# Nanobody mutations against a Burkholderiales DUF4325 protein

The target is a DUF4325 domain-containing protein from Burkholderiales.

Target sequence: MDEHVIVDFNKIQGPVYTGRARGEALRAQYQLDLMDDKSAQVDVIIPENTYTVSSSFFLGLFGPSVVKAGSVELFKQRFHFRAPEFMSSIIDDHAAKALQGRTLLSH

Starting nanobody, numbered sequentially along the chain: DVQLVESGGGLVQPGGSLRLSCAASGFTFNIVNLGWFRQAPGKEREFIGAIRIKEGSTFYAVSEKGRFTISRDNSKNTLYLQMNSLRPEDTAVYYCAAAYYDRDRRSLDFYWGQGTLVTVSS

Predicted structure:
């Protein structure tokens, strides 16, 4: 319940964070499925020099956690983002896409 | 239609300078970041730097050491890359790129220009 994980984008090759498969590989590396089962708190650091975090990368990395939480609000109770200003509303939009049943569209 | 058109590439001697231009047009979306990348033969694309459109501030790759300067025309349609003290290892295709928010799709997307070749050789 009090377990903490830090997902620090400074330790990830950036400043362009794209690709669904890349996000999925990082999810496995951070063991976020296990951390979801433990209800761990996750701090996510996105550096100020970030060019972009694409929706596909976000969904690969965090999408299953959003689905398990059932809402963007509940997801963000466990996942705490520190990010540049331009990302603030974009993070919410990326998380919301996980709940839209994207498997039917295959985009 | 969204278009990013780079120009100003060419052959230049080591130690020389070049100024690249990127004309951005056809965007019905808000561009968030407009920036420069490069790809040397056999290598992955490498970020150089960008400008945040809303704030007007520039930011550069951590490895960038001040030989390259990004600026934008106040008319808002042209991004520049000033490259000084060029070296043979700067030989690459230079790409203008936009990170833009598509309000209809509710997504941050990414668009590349066609690229302009810079060759630094004696």
């Amino acid at each position: 319940m009090d377990e903490h994980v830090i997902v620090d984008f400074n330790k990830i090759q950036g400043p362009v964070y794209t690709g669904r498969a890349r996000g999925e590989a990082l999810r496995a590396q951070y063991q976020l499925d296990l951390m979801d089962d433990k209800s761990a708190q996750v701090d996510v650091i996105i550096p100020e020099n970030t060019y972009t975090v694409s929706s596909s990368f976000f969904l690969g990395l965090f999408g299953p956690s959003v689905v398990k939480a059932g809402s963007v609000e509940l997801f963000k109770q466990r996942f705490h983002f520190r990010a540049p200003e331009f990302m603030s509303s974009i993070i919410d939009d990326h998380a919301a896409k996980a709940l839209q049943g994207r498997t039917l569209l295959s985009h | 239609d969204v278009q990013l058109v780079e120009s100003g590439g060419g052959l230049v001697q080591p130690g020389g300078s070049l100024r690249l231009s990127c004309a951005a047009s056809g965007f019905t979306f808000n561009i968030v970041n407009l920036g420069w990348f490069r790809q040397a033969p056999g290598k992955e694309r490498e970020f150089i730097g960008a400008i945040r459109i809303k704030e007007g501030s520039t930011f550069y790759a951590v490895s960038e050491k001040g030989r390259f300067t990004i600026s934008r025309d106040n008319s808002k349609n042209t991004l520049y890359l000033q490259m000084n003290s060029l070296r043979p290892e700067d030989t690459a295709v230079y790409y203008c790129a936009a990170a833009y928010y598509d309000r209809d799709r509710r997504s941050l997307d990414f668009y590349w220009g066609q690229g302009t070749l810079v060759t630094v050789s004696s």

Every structure here, and every gain, loss or lack of change in binding, is computed rather than measured.

## Round 1: Leu108Ile

Leu108Ile in CDR3 weakens the modelled interaction. The leucine rests against target Thr52 and Ile90, whereas the isoleucine variant cannot be placed reliably. Branching nearer the backbone may fit poorly in this version of the loop.

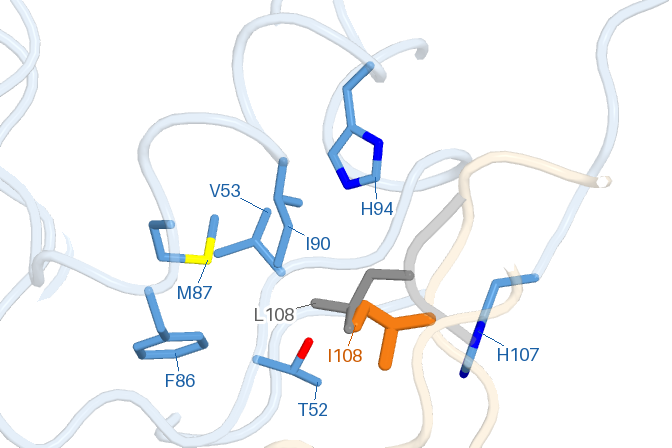
Leu108Ile is shown with the old side chain in gray, the new one in orange, and target residues, including Thr52, Phe86 and Ile90, in blue. In every panel, a dashed line is a polar contact in that particular model; the description keeps to bonds found in a majority of the models.

## Round 2: Arg103Pro

With Arg103Pro in CDR3, the modelled interaction stays about the same. Neither residue touches the target consistently, which may explain why losing the charge matters so little. Arg103 stays.

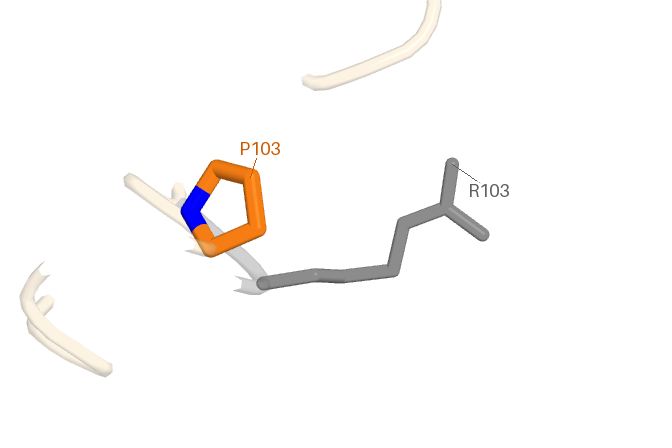
Arg103Pro is shown with no target residue near enough to draw.

## Round 3: Ala99Met

The modelled interaction gets weaker with Ala99Met in CDR3. The alanine lies against target Tyr51 and hydrogen-bonds to it through the backbone. The variant has no dependable placement, perhaps because methionine is too long for this space.

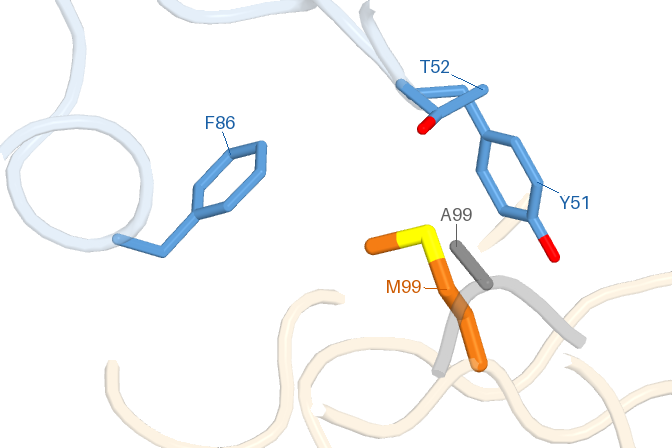
Ala99Met appears beside target Tyr51, Thr52 and Phe86.

## Round 4: Ala97Tyr

Ala97Tyr, at the start of CDR3, makes the predicted interaction weaker. The backbone of binder Ala97 also hydrogen-bonds to target Tyr51. With tyrosine the arrangement of the complex becomes uncertain, suggesting that a ring interferes with this close approach.

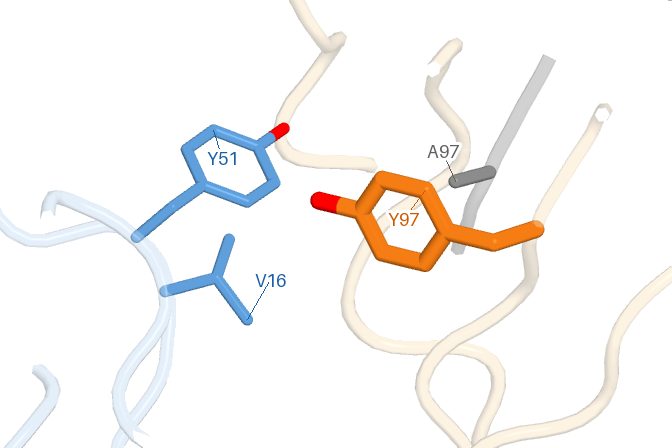
Ala97Tyr is drawn with target Val16 and Tyr51.

## Round 5: Lys54Arg + Phe59Val

Together, the CDR2 mutations Lys54Arg + Phe59Val weaken the modelled interaction. Binder Lys54 only grazes target Glu85, while Phe59 covers target Asn49, Thr50 and Tyr51. The variant cannot be positioned with confidence. Loss of the broad ring is a plausible cause, but neither mutation is tested alone.

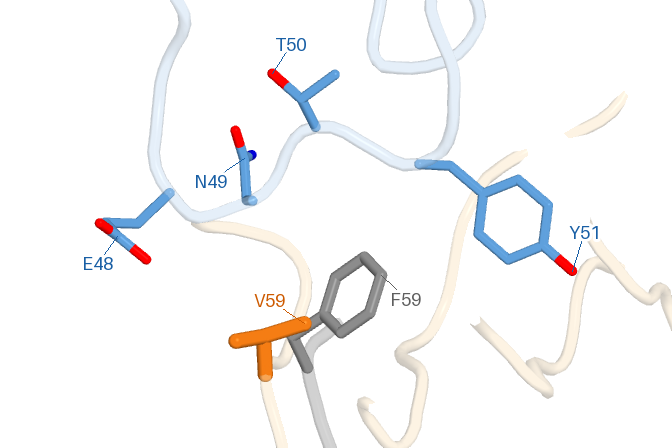
Phe59Val is shown with target Glu48, Asn49, Thr50 and Tyr51.

## Round 6: Leu108Thr

Leu108Thr leaves the modelled interaction essentially unchanged. The smaller side chain gives up leucine's packing and only brushes target Val53, Ser54, Ser55 and His94. Binder Gly35, Arg103 and Arg106 gain hydrogen bonds to target Tyr51, Ser89 and Lys97, respectively, while binder Ala99 loses its bond to Tyr51. These shifts may cancel out. The starting nanobody remains the best design so far.

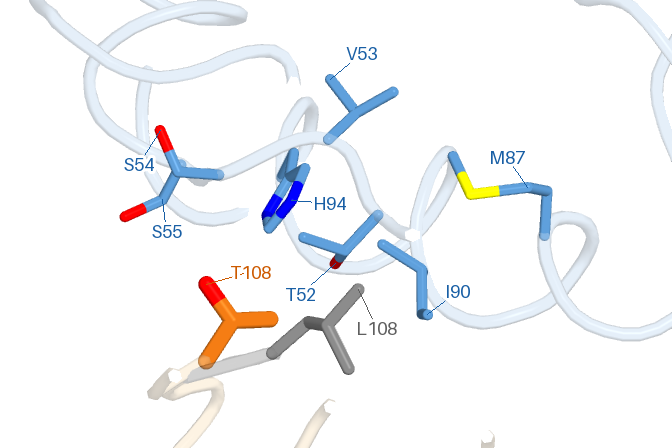
Leu108Thr appears among target residues including Thr52, Ser54, Ile90 and His94.

## Round 7: Ser57Arg + Ala99Val

The modelled interaction gets much stronger with Ser57Arg + Ala99Val, and both are carried forward. In CDR2, Ser57 has no lasting contact, but the longer, positive arginine forms a salt bridge with target Glu48 and a hydrogen bond to target Asn49. Binder Val99 loses alanine's backbone bond but lies against both Tyr51 and Thr52 of the target.

Binder Arg52 also pairs with Glu48, although binder Glu55 now brings a like charge near it. Added charge pairing and closer packing could both contribute.

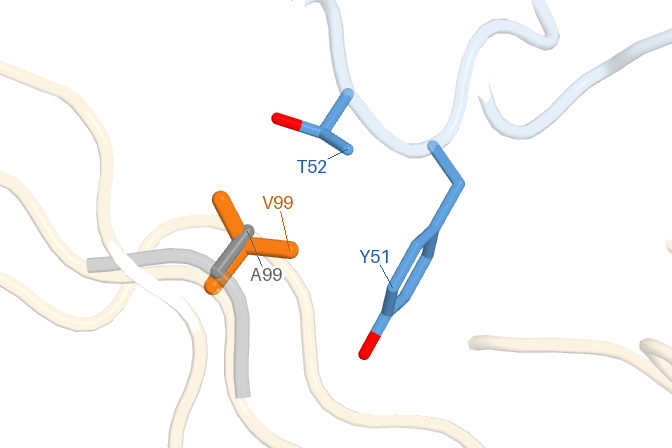
Ala99Val is drawn beside target Tyr51 and Thr52.

## Round 8: Leu108Ile

On the new background, Leu108Ile makes little difference to the modelled interaction and is not kept. Leucine now touches target Phe86 and Ile90. Isoleucine holds only Ile90, while binder Tyr101 gains contact with target Ser89. The contrast with round 1 suggests that tolerance here depends on the surrounding residues.

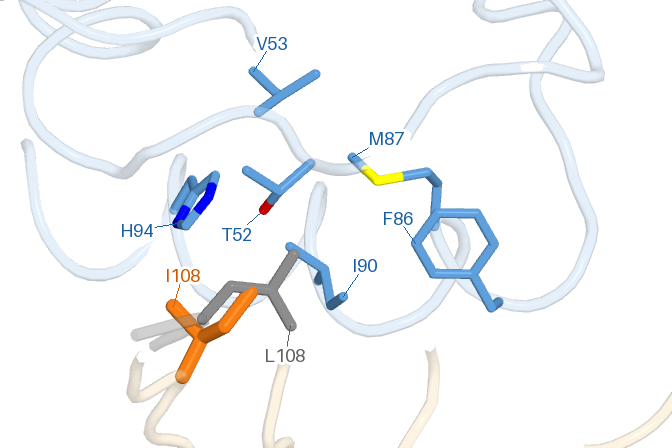
Leu108Ile is shown with target residues including Thr52, Phe86 and Ile90.

## Round 9: Ala97Trp + Arg106Thr

Ala97Trp + Arg106Thr in CDR3 greatly weakens the predicted interaction. Beforehand, binder Ala97 bonds to target Tyr51, and Arg106 makes a salt bridge with target Asp93 and a backbone hydrogen bond to target Lys97. No reliable complex emerges afterward. The added bulk, the lost charge or both could be responsible.

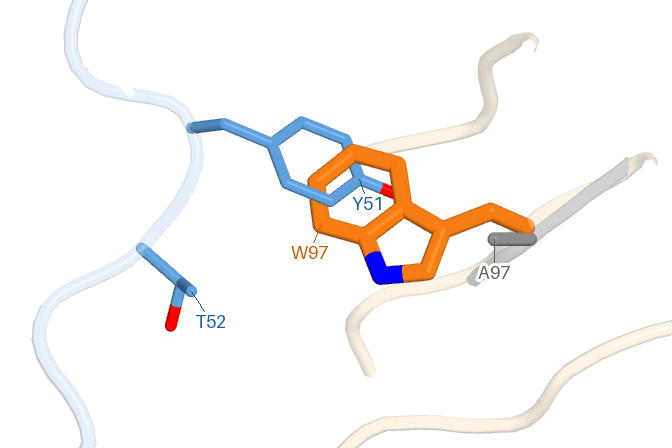
Ala97Trp is overlaid on the earlier design's pose, beside target Tyr51 and Thr52.

## Round 10: Arg57Thr

Arg57Thr gives a weaker modelled interaction. Short, neutral threonine keeps neither the salt bridge to target Glu48 nor the hydrogen bond to target Asn49, and binder Arg52 loses its bridge to Glu48 too. Binder Glu55 no longer sits near that acid, but this apparently does not compensate. The result supports a role for Arg57 in round 7.

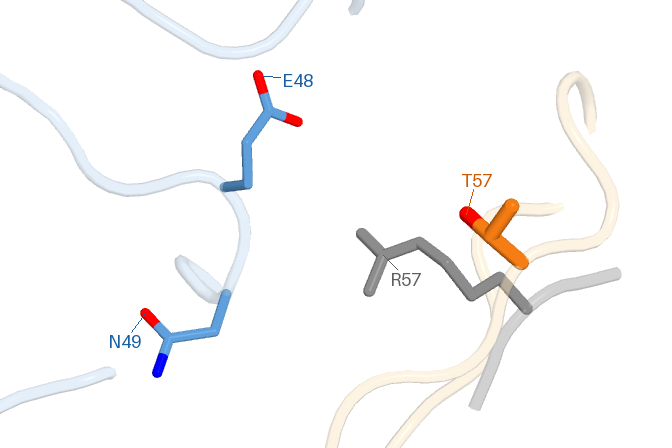
Arg57Thr appears with target Glu48 and Asn49.

## Round 11: Phe59Leu + Val99Thr

With Phe59Leu + Val99Thr, the modelled interaction becomes far weaker. Both original side chains press on the target loop around Tyr51, and the variant's placement is unresolved. Leucine removes a flat aromatic face, and threonine puts a hydroxyl where valine has a methyl group. Either could spoil the packing.

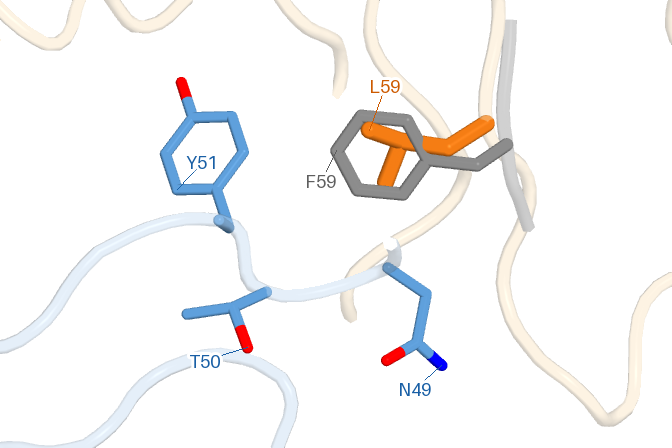
Phe59Leu is drawn with target Asn49, Thr50 and Tyr51.

## Round 12: Phe110Glu

Phe110Glu in CDR3 strengthens the modelled interaction and joins the best design so far. Phenylalanine lies against target Tyr51 and Thr52, whereas glutamate only skims target Thr18 and Thr52. A polar group may suit those threonines, but the contacts do not explain the gain.

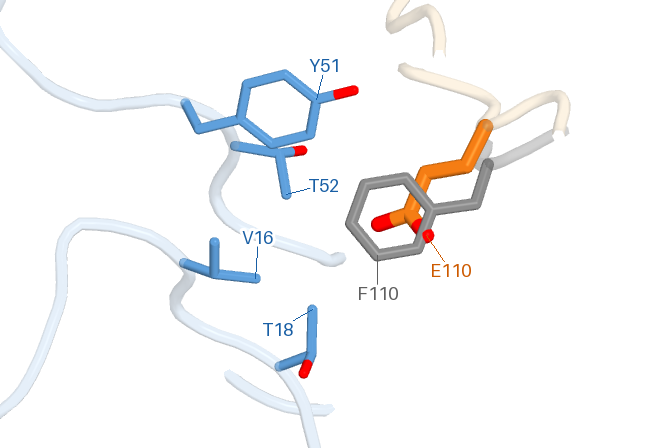
Phe110Glu is shown with target Val16, Thr18, Tyr51 and Thr52.

## Round 13: Ser107Gln

The predicted interaction gets stronger with Ser107Gln in CDR3, which is kept. Serine scarcely reaches target Lys97, while the longer glutamine lies along it and forms a hydrogen bond. That contact seems to outweigh the loss of binder Arg106's backbone bond to the same lysine.

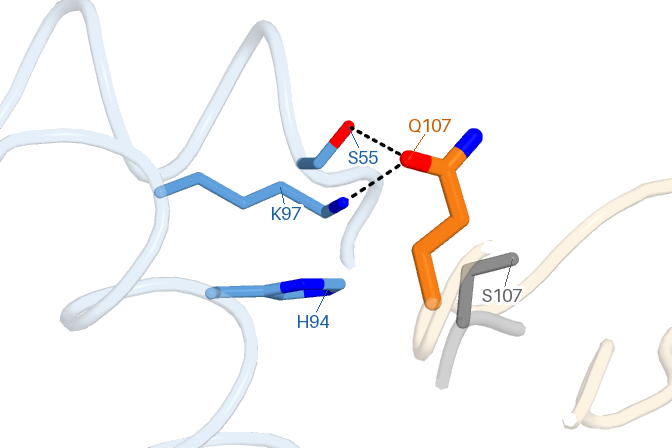
Ser107Gln appears beside target Ser55, His94 and Lys97.

## Round 14: Ile53Val

After Ile53Val in CDR2, the modelled interaction is about as strong as before. Neither side chain engages the target steadily, and a new contact between binder Gln107 and target Ser55 brings no evident benefit. Ile53 is retained.

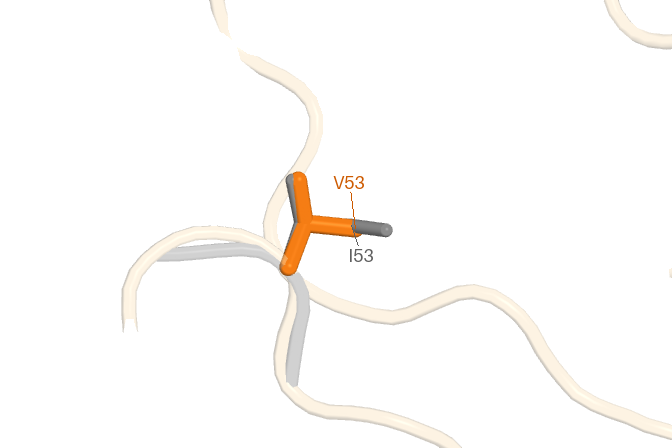
Ile53Val is shown with no target residue within drawing range.

## Round 15: Gly35Met

Gly35Met in CDR1 makes the modelled interaction much weaker. Glycine sits just within reach of target Tyr51, and the methionine variant has no trustworthy binding geometry. There is probably no room for a long side chain so near the tyrosine.

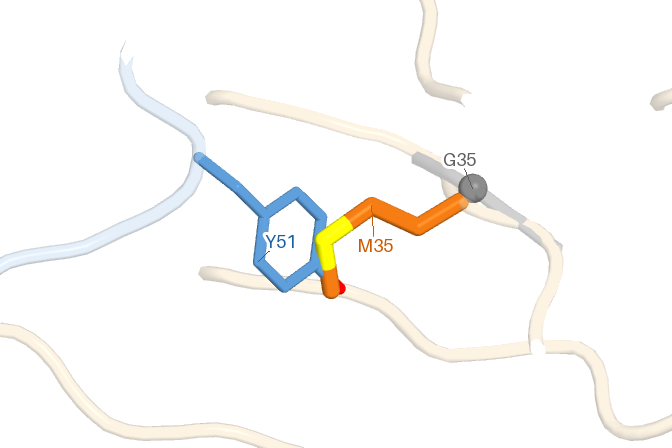
Gly35Met is superimposed on the earlier design's pose, next to target Tyr51.

## Round 16: Ala50Leu + Tyr100Ala + Tyr101Arg + Leu108Thr

Ala50Leu + Tyr100Ala + Tyr101Arg + Leu108Thr yields a stronger modelled interaction, and all four are carried forward. In CDR2, Leu50 keeps alanine's contact with target Tyr51 using a larger nonpolar side chain. In CDR3, position 100 has no stable contact before or after, and Thr108 touches target Ile90 as leucine does. Arg101 exchanges tyrosine's Ile90 contact and hydrogen bond to target Asp93 for contact with target Ser89 and a salt bridge to Asp93.

Elsewhere, binder Glu110 gains a hydrogen bond to target Thr52, and framework Phe47 loses contact with target Val16 and Tyr51. Arginine suits the acidic helix chemically, but no single mutation can take the credit.

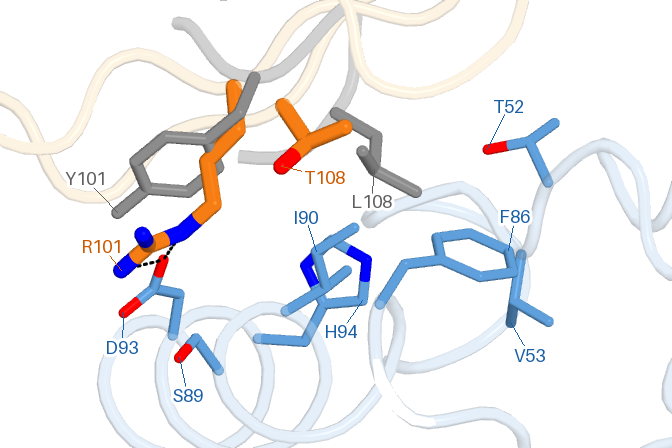
Leu108Thr and Tyr101Arg are drawn with target residues including Thr52, Ser89, Ile90 and Asp93.

## Round 17: Arg106Leu

The modelled interaction weakens sharply with Arg106Leu. Arginine both rests on target Asp93 and pairs with its charge, and the leucine variant cannot be placed reliably. This suggests that the site needs the positive side chain even with binder Arg101 available to the same aspartate.

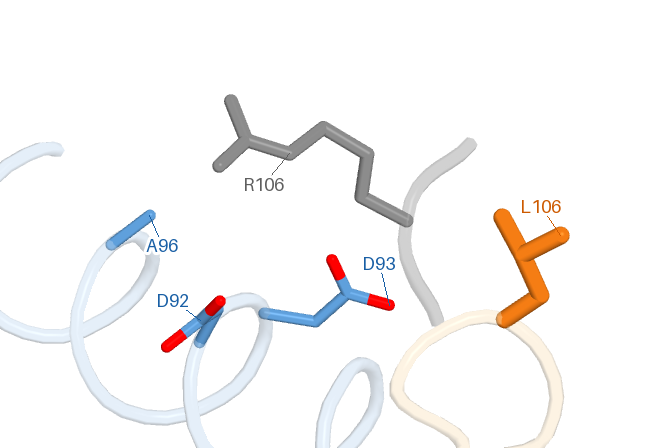
Arg106Leu is laid onto the earlier design's pose, with target Asp92, Asp93 and Ala96.

## Round 18: Val99Gln

Val99Gln leaves the predicted interaction far weaker. Glutamine still contacts target Tyr51 and Thr52 and adds a backbone hydrogen bond to Tyr51, while binder Arg101 gains hydrogen bonds to target Ser89. These contacts do not account for the loss. Confining a longer, polar side chain here may be costly.

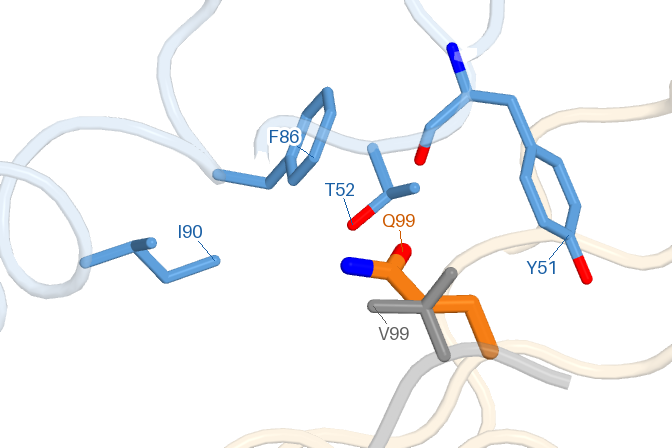
Val99Gln appears with target Tyr51, Thr52, Phe86 and Ile90.

## Round 19: Arg52Thr + Glu55Asp + Phe59Trp + Thr108Gln

Arg52Thr + Glu55Asp + Phe59Trp + Thr108Gln produces a much weaker modelled interaction. In the best design so far, binder Arg52 hydrogen-bonds to the target backbone at Glu48 and Thr50 and leans on target Phe86. Binder Glu55 lies near target Glu85, Phe59 against target Glu48 and Asn49, and Thr108 against target Ile90. The variant gives no convincing complex. Losing arginine's reach is one plausible cause, but the four effects cannot be separated.

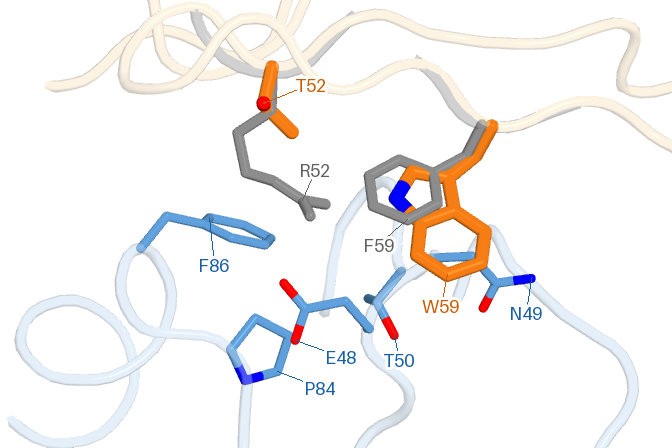
Phe59Trp and Arg52Thr are overlaid on the earlier design's pose, with target Glu48, Asn49, Thr50, Pro84 and Phe86.

## The resulting design

The best design overall comes from round 16 and carries Ala50Leu + Ser57Arg + Ala99Val + Tyr100Ala + Tyr101Arg + Ser107Gln + Leu108Thr + Phe110Glu. Its modelled interaction is much stronger than the starting nanobody's, and its interface is predicted with confidence.

Final sequence: DVQLVESGGGLVQPGGSLRLSCAASGFTFNIVNLGWFRQAPGKEREFIGLIRIKEGRTFYAVSEKGRFTISRDNSKNTLYLQMNSLRPEDTAVYYCAAVARDRDRRQTDEYWGQGTLVTVSS

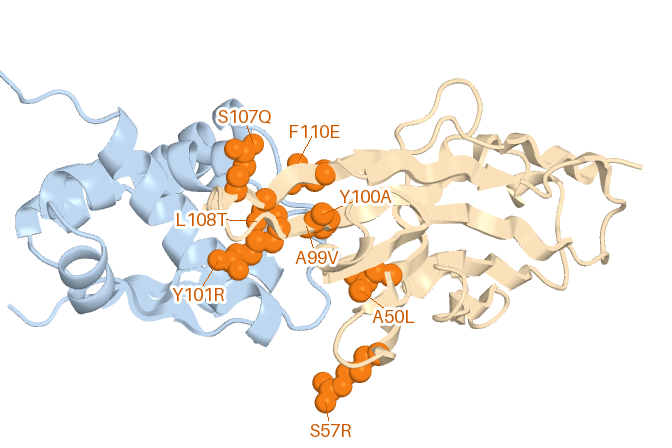
The whole final complex is shown with the target in pale blue, the binder in pale orange and the side chains that differ from the start as orange spheres.

## What this target wants from a binder

The predictions favor a close, largely nonpolar fit around target Tyr51, supplied by binder Phe37, Leu50 and Val99, with hydrogen bonds from Asn33 and the Ala98 backbone. Binder positions 35 and 97 appear to need small residues, and 99 a compact nonpolar one. Nearby, binder Val32 and Arg52 contact target Phe86, and Phe59 covers target Glu48 and Asn49. Every variant replacing Arg52 or Phe59 fares worse, though always with other mutations present.

They also favor positive side chains facing the target's acids: binder Arg57 at Glu48, and Arg101 and Arg106 at Asp93. Single mutations support Arg57 and Arg106 most directly. Binder Lys54 also pairs with target Glu85 in the final model. Polar residues are preferred at binder positions 107 and 110, although Gln107's bond to target Lys97 is not among the final contacts. Position 108 accepts leucine or threonine.

The models argue against bulky residues at binder positions 35 and 97, long or polar ones at 99, and removing the positive charge at 57 or 106.